Interviewer: What chemical problem does this site pose?

Designer: The target, an ACT domain-containing protein from Actinokineospora, presents strands and loops where hydrophobic side chains lie among acidic ones. A binder has to cover the greasy surface while leaving the carboxylates with water or polar partners. All structures and binding effects here are predicted by computation, with no experimental measurement.

Interviewer: The target sequence is: MPKYAKAAAKPRNFAIILAGHVTADGIVKIIGALRAIGPGPVTQQPDHILARITWNTGLADLANLKLKLEAAAEERDAVDEIDLLG

The starting nanobody is: QVQLVESGGGLVQAGGTLKLSCAASGSTSNVVVEAWYRQAPGKQRELVASINRGGRIYYADSVKGRFTISKDNAENTLYLRMNSLKPEDTAVYYCKALIREFNSYNTYWGQGTQVTVSS

Predicted complex (target, then binder):
Amino acid sequence: MPKYAKAAAKPRNFAIILAGHVTADGIVKIIGALRAIGPGPVTQQPDHILARITWNTGLADLANLKLKLEAAAEERDAVDEIDLLG
Amino acid sequence: QVQLVESGGGLVQAGGTLKLSCAASGSTSNVVVEAWYRQAPGKQRELVASINRGGRIYYADSVKGRFTISKDNAENTLYLRMNSLKPEDTAVYYCKALIREFNSYNTYWGQGTQVTVSS
Repeated sequence: MPKYAKAAAKPRNFAIILAGHVTADGIVKIIGALRAIGPGPVTQQPDHILARITWNTGLADLANLKLKLEAAAEERDAVDEIDLLG
Repeated sequence: QVQLVESGGGLVQAGGTLKLSCAASGSTSNVVVEAWYRQAPGKQRELVASINRGGRIYYADSVKGRFTISKDNAENTLYLRMNSLKPEDTAVYYCKALIREFNSYNTYWGQGTQVTVSS
């Protein structure tokens, strides 16, 4: 079966809810990963990160984003959850 | 606005048990994370335990096996049961809540409750 191209995703706003035990180094790595995805701004807040990125919004897609960010942090369970804001 | 009020602190002998409560009032419809922190004199405030809206729980290594965090959603109250207390647990204990309000997140802290563990 040939693969079909999906419609291009658009940038959306996400909140990355950080685990309370995540280290400052882990946060820096998560921010770096979000900036690499792009194309929008990434802003750190005390308990979460606001990121405008191009990423699909299905449940599996958000789970994959969480795993990607946790791998970047090199910290188990560094991301509590990801909220789609719009 | 959200108000958090801790209670249940006091003086206890080493090996003893205390149960802390954190009653939340106000606009609490979308709590994301709730936690207990503590601060001993001359030290930085540290995370003790947390529970998120999905039920995932974290404990600091120093309290694992001795402390239990739980939530009563009907009473909108967060608990910390502290068993096998040690003098090193002496601190002011603070309740914290991260709440989503539309597309913003706000952090709320209680005033703290003193726990003193004597030998």

Numbering runs sequentially along each chain, without an antibody scheme. What do V32A in CDR1 and S104T in CDR3 do?

Designer: Predicted binding is improved. V32 rests against target I17, whereas the smaller alanine only grazes I17 and E81. T104 gains a light touch on target L50. Binder R100 picks up a hydrogen bond to the target's L84 backbone and packing against L85, although other contacts go, including binder R53's salt bridge to target D83. The benefit may come from this resettling. Both mutations are carried forward.

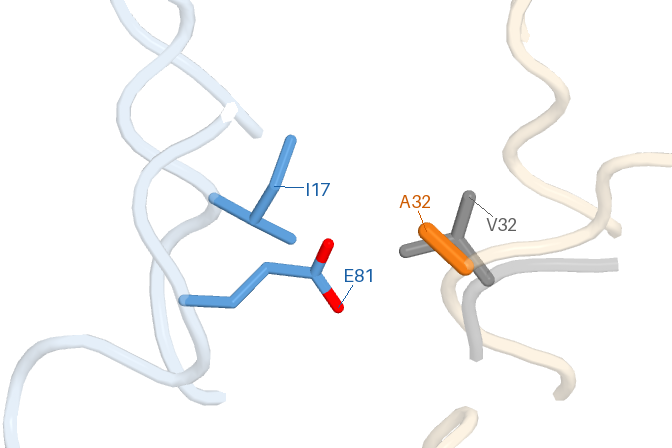
V32A beside target I17 and E81, with the old side chain gray, the new one orange and target residues blue. Each close-up shows one of several predicted models, with close polar atoms joined by dashes; the text follows the consensus of the predictions, so the two can differ.

Interviewer: On that background, how about A32V, V33T, I99V and N103Y?

Designer: Predicted affinity decreases. V32 regains its packing on target I17 and Y103 settles against target L85, while T33 stays peripheral and V99 makes no lasting contact. Binder R100, however, loses its packing on target D83 and its bond to the L84 backbone, which may outweigh the gains.

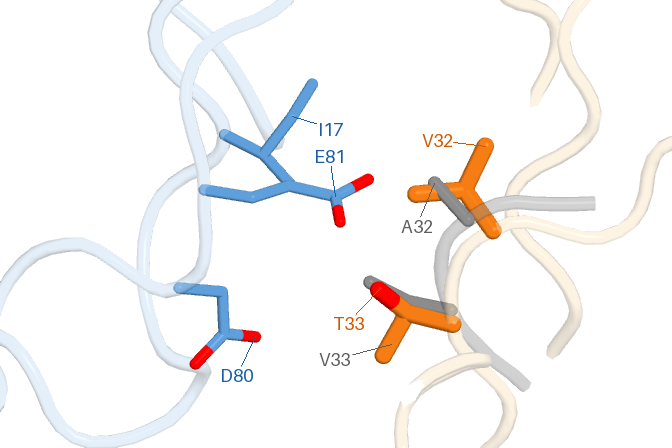
A32V and V33T with target I17, D80 and E81.

Interviewer: What about A32N, R100G, T104S and Y105K?

Designer: They are expected to hurt greatly, and no reliable bound arrangement emerges. In the best design so far, Y105 lies across target A15, I17, H48, D83 and L85 and hydrogen-bonds to D83, which also pairs with binder R100. Losing both the ring and the arginine plausibly removes a central anchor.

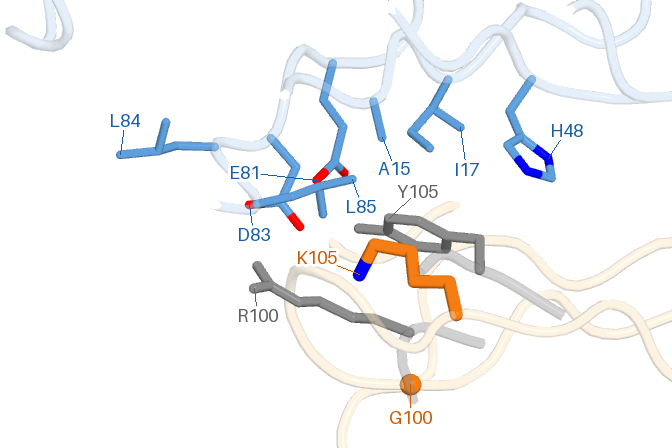
Y105K and R100G overlaid on the earlier pose, near target I17, H48, D83 and L85.

Interviewer: And R53N with R56K, in CDR2?

Designer: Predicted binding is sharply reduced. R53 forms a salt bridge with target E81, which neutral N53 hardly reaches. K56 keeps a salt bridge, but with target D80 instead of D77, and binder T107 loses its hydrogen bond to target D47. Giving up a positive charge against this acidic surface is a likely cost.

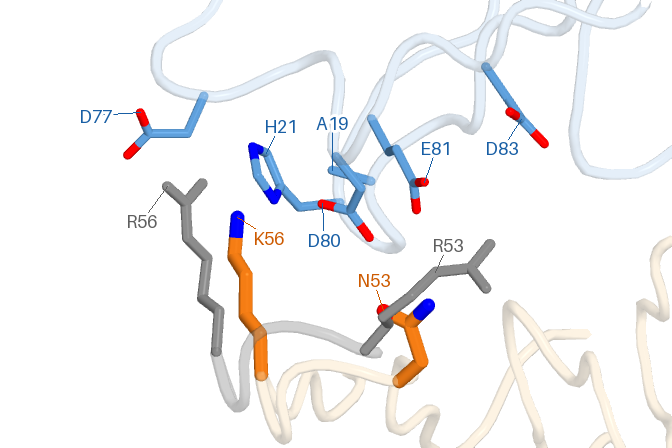
R56K and R53N with target D77, D80, E81 and D83.

Interviewer: How does a variant with N30S and T107E fare?

Designer: It is predicted to destabilize the complex substantially. Binder position 30 makes no lasting contact either way. T107, in CDR3, hydrogen-bonds to target D47, whereas glutamate puts a negative charge beside that carboxylate. Repulsion probably outweighs its new packing against target H48.

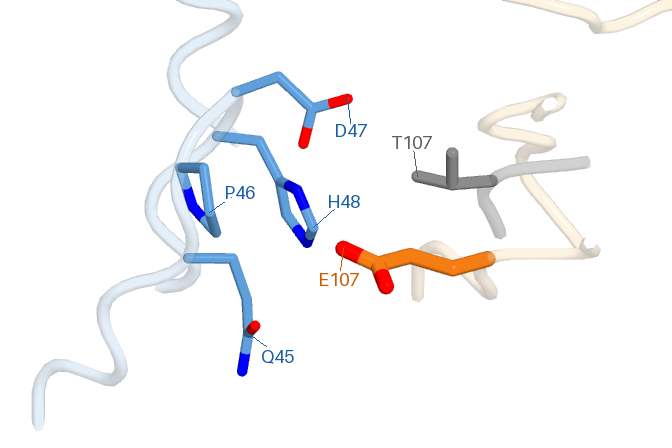
T107E with target P46, D47 and H48.

Interviewer: What happens with R100Q and Y105K?

Designer: Predicted affinity drops steeply, and the nanobody cannot be placed with confidence. Glutamine can donate hydrogen bonds but cannot replace R100's charge pairing with target D83. Lysine offers a charge, yet lacks Y105's broad, flat face. Either loss could be responsible.

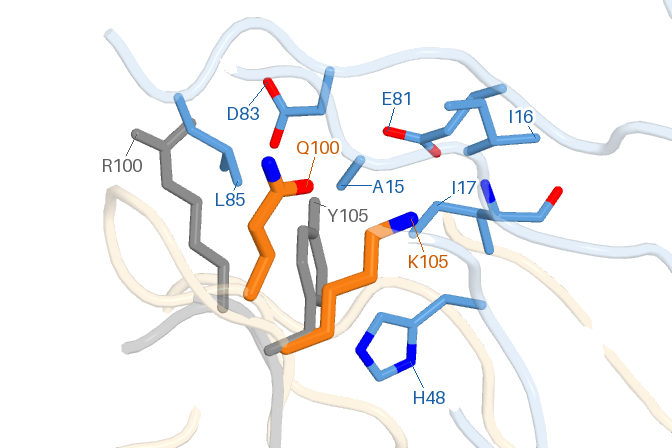
Y105K and R100Q overlaid on the earlier pose, near target A15, I17, D83 and L85.

Interviewer: Suppose the mutations are A32G, N52R, N103Y and Y105P?

Designer: That set is expected to reduce affinity severely, leaving no trustworthy pose. A32, N52 and N103 only brush the target, so suspicion falls on replacing Y105. Proline supplies neither its aromatic surface nor its hydroxyl, and may bend CDR3 differently.

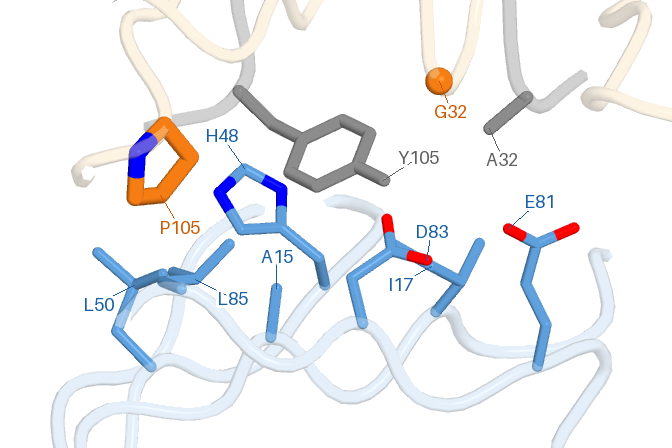
Y105P and A32G with target I17, H48, D83 and L85.

Interviewer: What of A32Y with L98K?

Designer: Predicted binding is greatly reduced, with no dependable placement. L98, in CDR3, nestles against target I17, D47 and H48. Lysine might seem suited to D47, but could have to bury its charge beside I17. Tyrosine may also crowd the space alanine occupies.

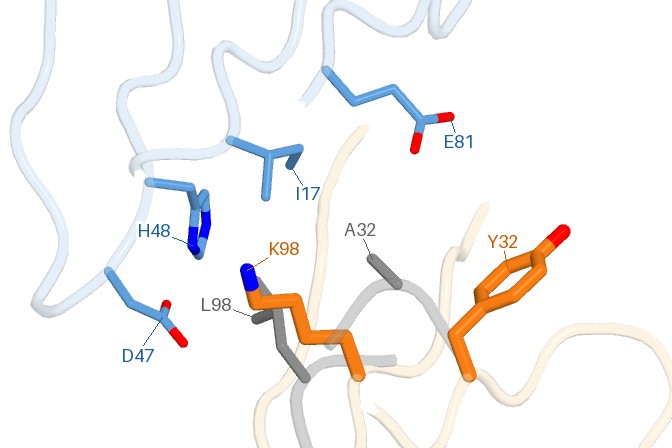
L98K and A32Y with target I17, D47, H48 and E81.

Interviewer: And V31A, A32V, N103G and T104S?

Designer: Together they are expected to hurt considerably. Binder position 31 stays off the target, and V32 again leans on target I17. G103 and S104 give up light contacts with target L85 and L50, and binder R100 stops packing against target D83 and L85. Both variants restoring V32 thus loosen R100, though accompanying mutations obscure the cause.

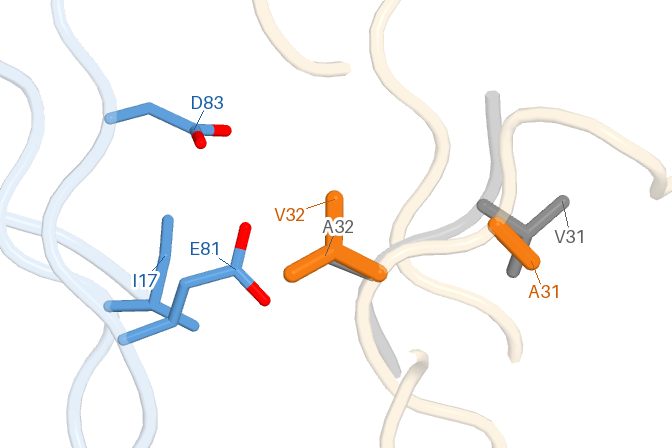
A32V and V31A with target I17, E81 and D83.

Interviewer: What do N103K and Y105H do?

Designer: Predicted affinity decreases markedly, and the binding mode becomes uncertain. N103 only skims target L85, so Y105 is the likelier loss. Histidine is aromatic but smaller and more polar, and may be unable to cover the hydrophobic patch while reaching target D83.

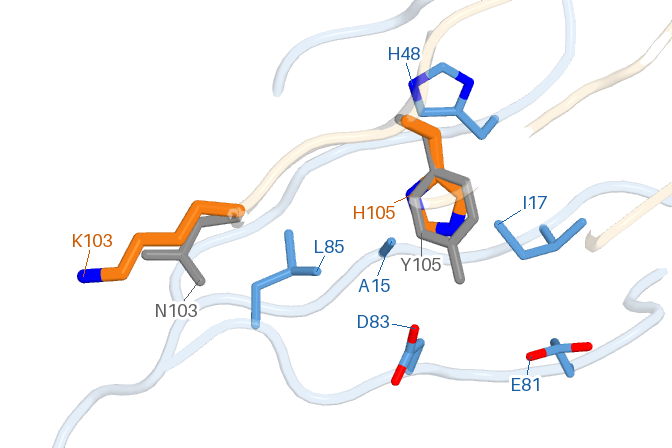
Y105H and N103K overlaid on the earlier pose, near target I17, H48, D83 and L85.

Interviewer: How about S50D in CDR2, with N103Y?

Designer: This pair is expected to enhance affinity. S50 has no lasting contact, while D50 just reaches target G20. Y103 skims target L85, as asparagine does. Binder R53 regains its salt bridge to target D83, and binder R56 loses its own to target D77. These contacts don't clearly explain the gain. Both mutations join A32 and T104 in the best design so far.

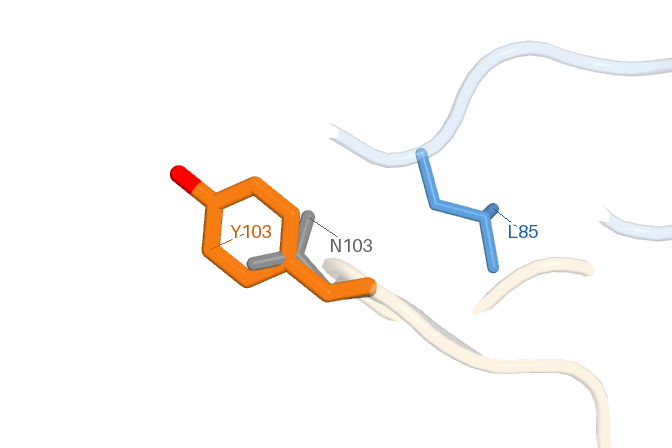
N103Y beside target L85.

Interviewer: From there, what about Y103W and T104L?

Designer: Predicted binding is much reduced. Tryptophan still only grazes target L85, and leucine loses threonine's light contacts with target L50 and L85. Elsewhere, binder Y105 comes off target L85, binder L98 comes off target H48, and binder R53 loses its bridge to target D83. The extra bulk may displace CDR3.

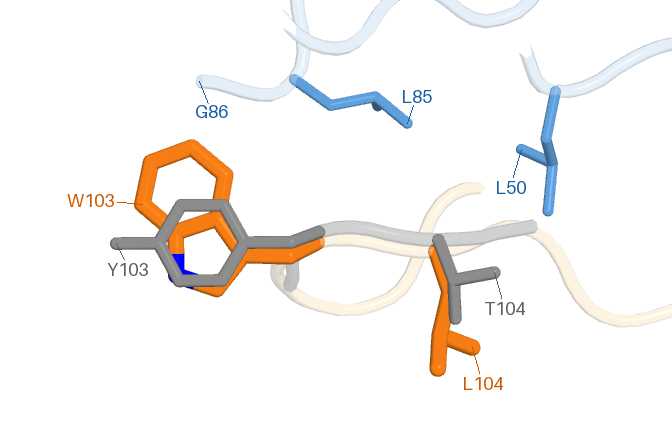
Y103W and T104L with target L50, L85 and G86.

Interviewer: What comes of V31I, V33T, N52S and L98P?

Designer: They are predicted to stabilize the complex. Threonine is about valine's size, but its hydroxyl lets T33 in CDR1 hydrogen-bond to target D80. S52 in CDR2 fits against that same aspartate, which N52 only brushes. P98 keeps leucine's packing on target D47 but not on I17 or H48, while binder A32 now sits against target I17. I31 makes no lasting contact. Better engagement of target D80 may offset binder D50's negative charge now lying nearby. All four mutations are kept.

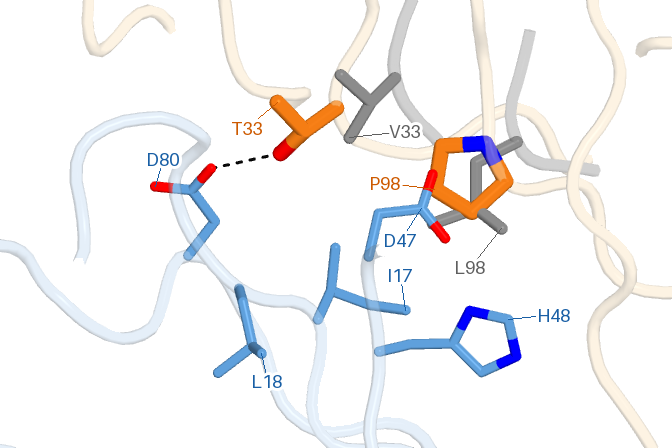
L98P and V33T with target I17, D47, H48 and D80.

Interviewer: And R56F, Y58S, P98K and N106H?

Designer: Predicted affinity falls a long way, with no convincing pose. In the best design so far, R56 bridges to target D80 and lies along A19 and D77, Y58 rests on target H21, and N106 grazes target H48. Phenylalanine removes the charge, serine removes the ring, and lysine replaces a rigid proline against target D47. Any of these could contribute.

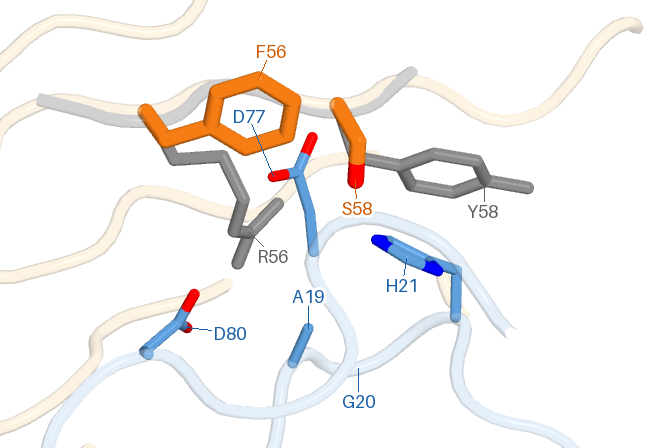
R56F and Y58S overlaid on the earlier pose, near target A19, H21, D77 and D80.

Interviewer: What if T33V and S52N restore those original residues?

Designer: The reversal is expected to hurt substantially. V33 touches target D80 but cannot hydrogen-bond to it. N52 does bond to it, yet binder R56 loses its salt bridge there and its packing on target A19. Even relief of the like-charge contact between binder D50 and target D80 fails to compensate. This supports T33 and S52 as a pair in this background, perhaps because they leave room for R56.

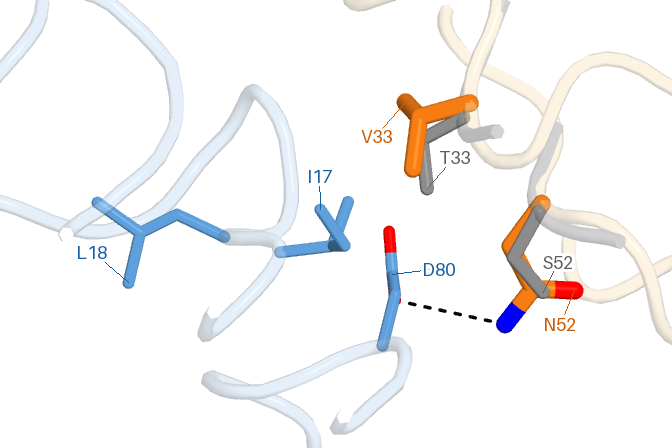
T33V and S52N with target I17, L18 and D80.

Interviewer: How about S52T with P98E?

Designer: They are predicted to destabilize the complex strongly, and no pose is reliable. Glutamate in proline's place would probably repel target D47, while threonine's extra methyl may crowd target D80 where serine fits.

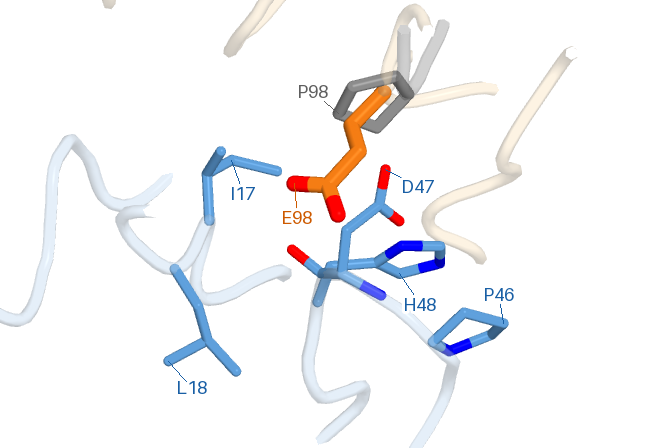
P98E overlaid on the earlier pose, near target I17, D47 and H48.

Interviewer: Which design comes out best overall?

Designer: The one carrying V31I, V32A, V33T, S50D, N52S, L98P, N103Y and S104T. Its predicted binding is greatly improved over the start, and its interface is modelled with confidence.

Its sequence is: QVQLVESGGGLVQAGGTLKLSCAASGSTSNIATEAWYRQAPGKQRELVADISRGGRIYYADSVKGRFTISKDNAENTLYLRMNSLKPEDTAVYYCKAPIREFYTYNTYWGQGTQVTVSS

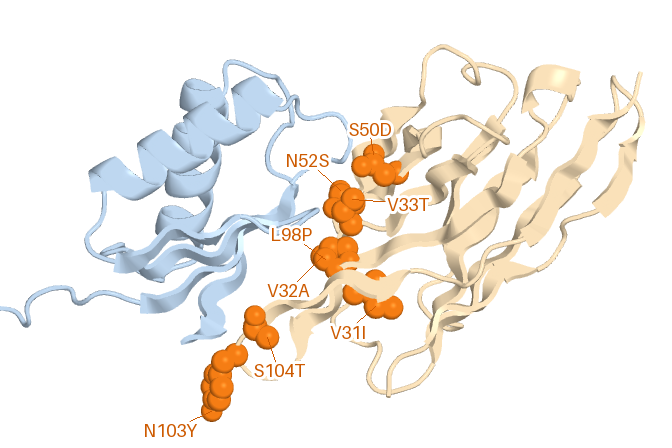
The whole final complex, with the target pale blue, the binder pale orange and side chains that differ from the start as orange spheres.

Interviewer: So what does this target want from a binder?

Designer: The predictions favor an aromatic anchor accompanied by partners for the target's acids. Binder Y105 covers the target patch around A15, I17 and L85 and hydrogen-bonds to D83, while binder Y58 covers target H21. The positive binder residues R53, R56, K96 and R100 pair with target E81, D80, D47 and D83 respectively, and R100 also bonds to the target backbone at L84 and L85.

Elsewhere they favor compact side chains: binder T33 and S52 at target D80, binder T107 and an uncharged P98 at target D47, and binder A32 at target I17. They disfavor replacing Y105, removing the interface arginines, adding acids near target D47, and enlarging binder positions 103 and 104 together to tryptophan and leucine. Because every variant combines mutations, each single-position preference remains an inference.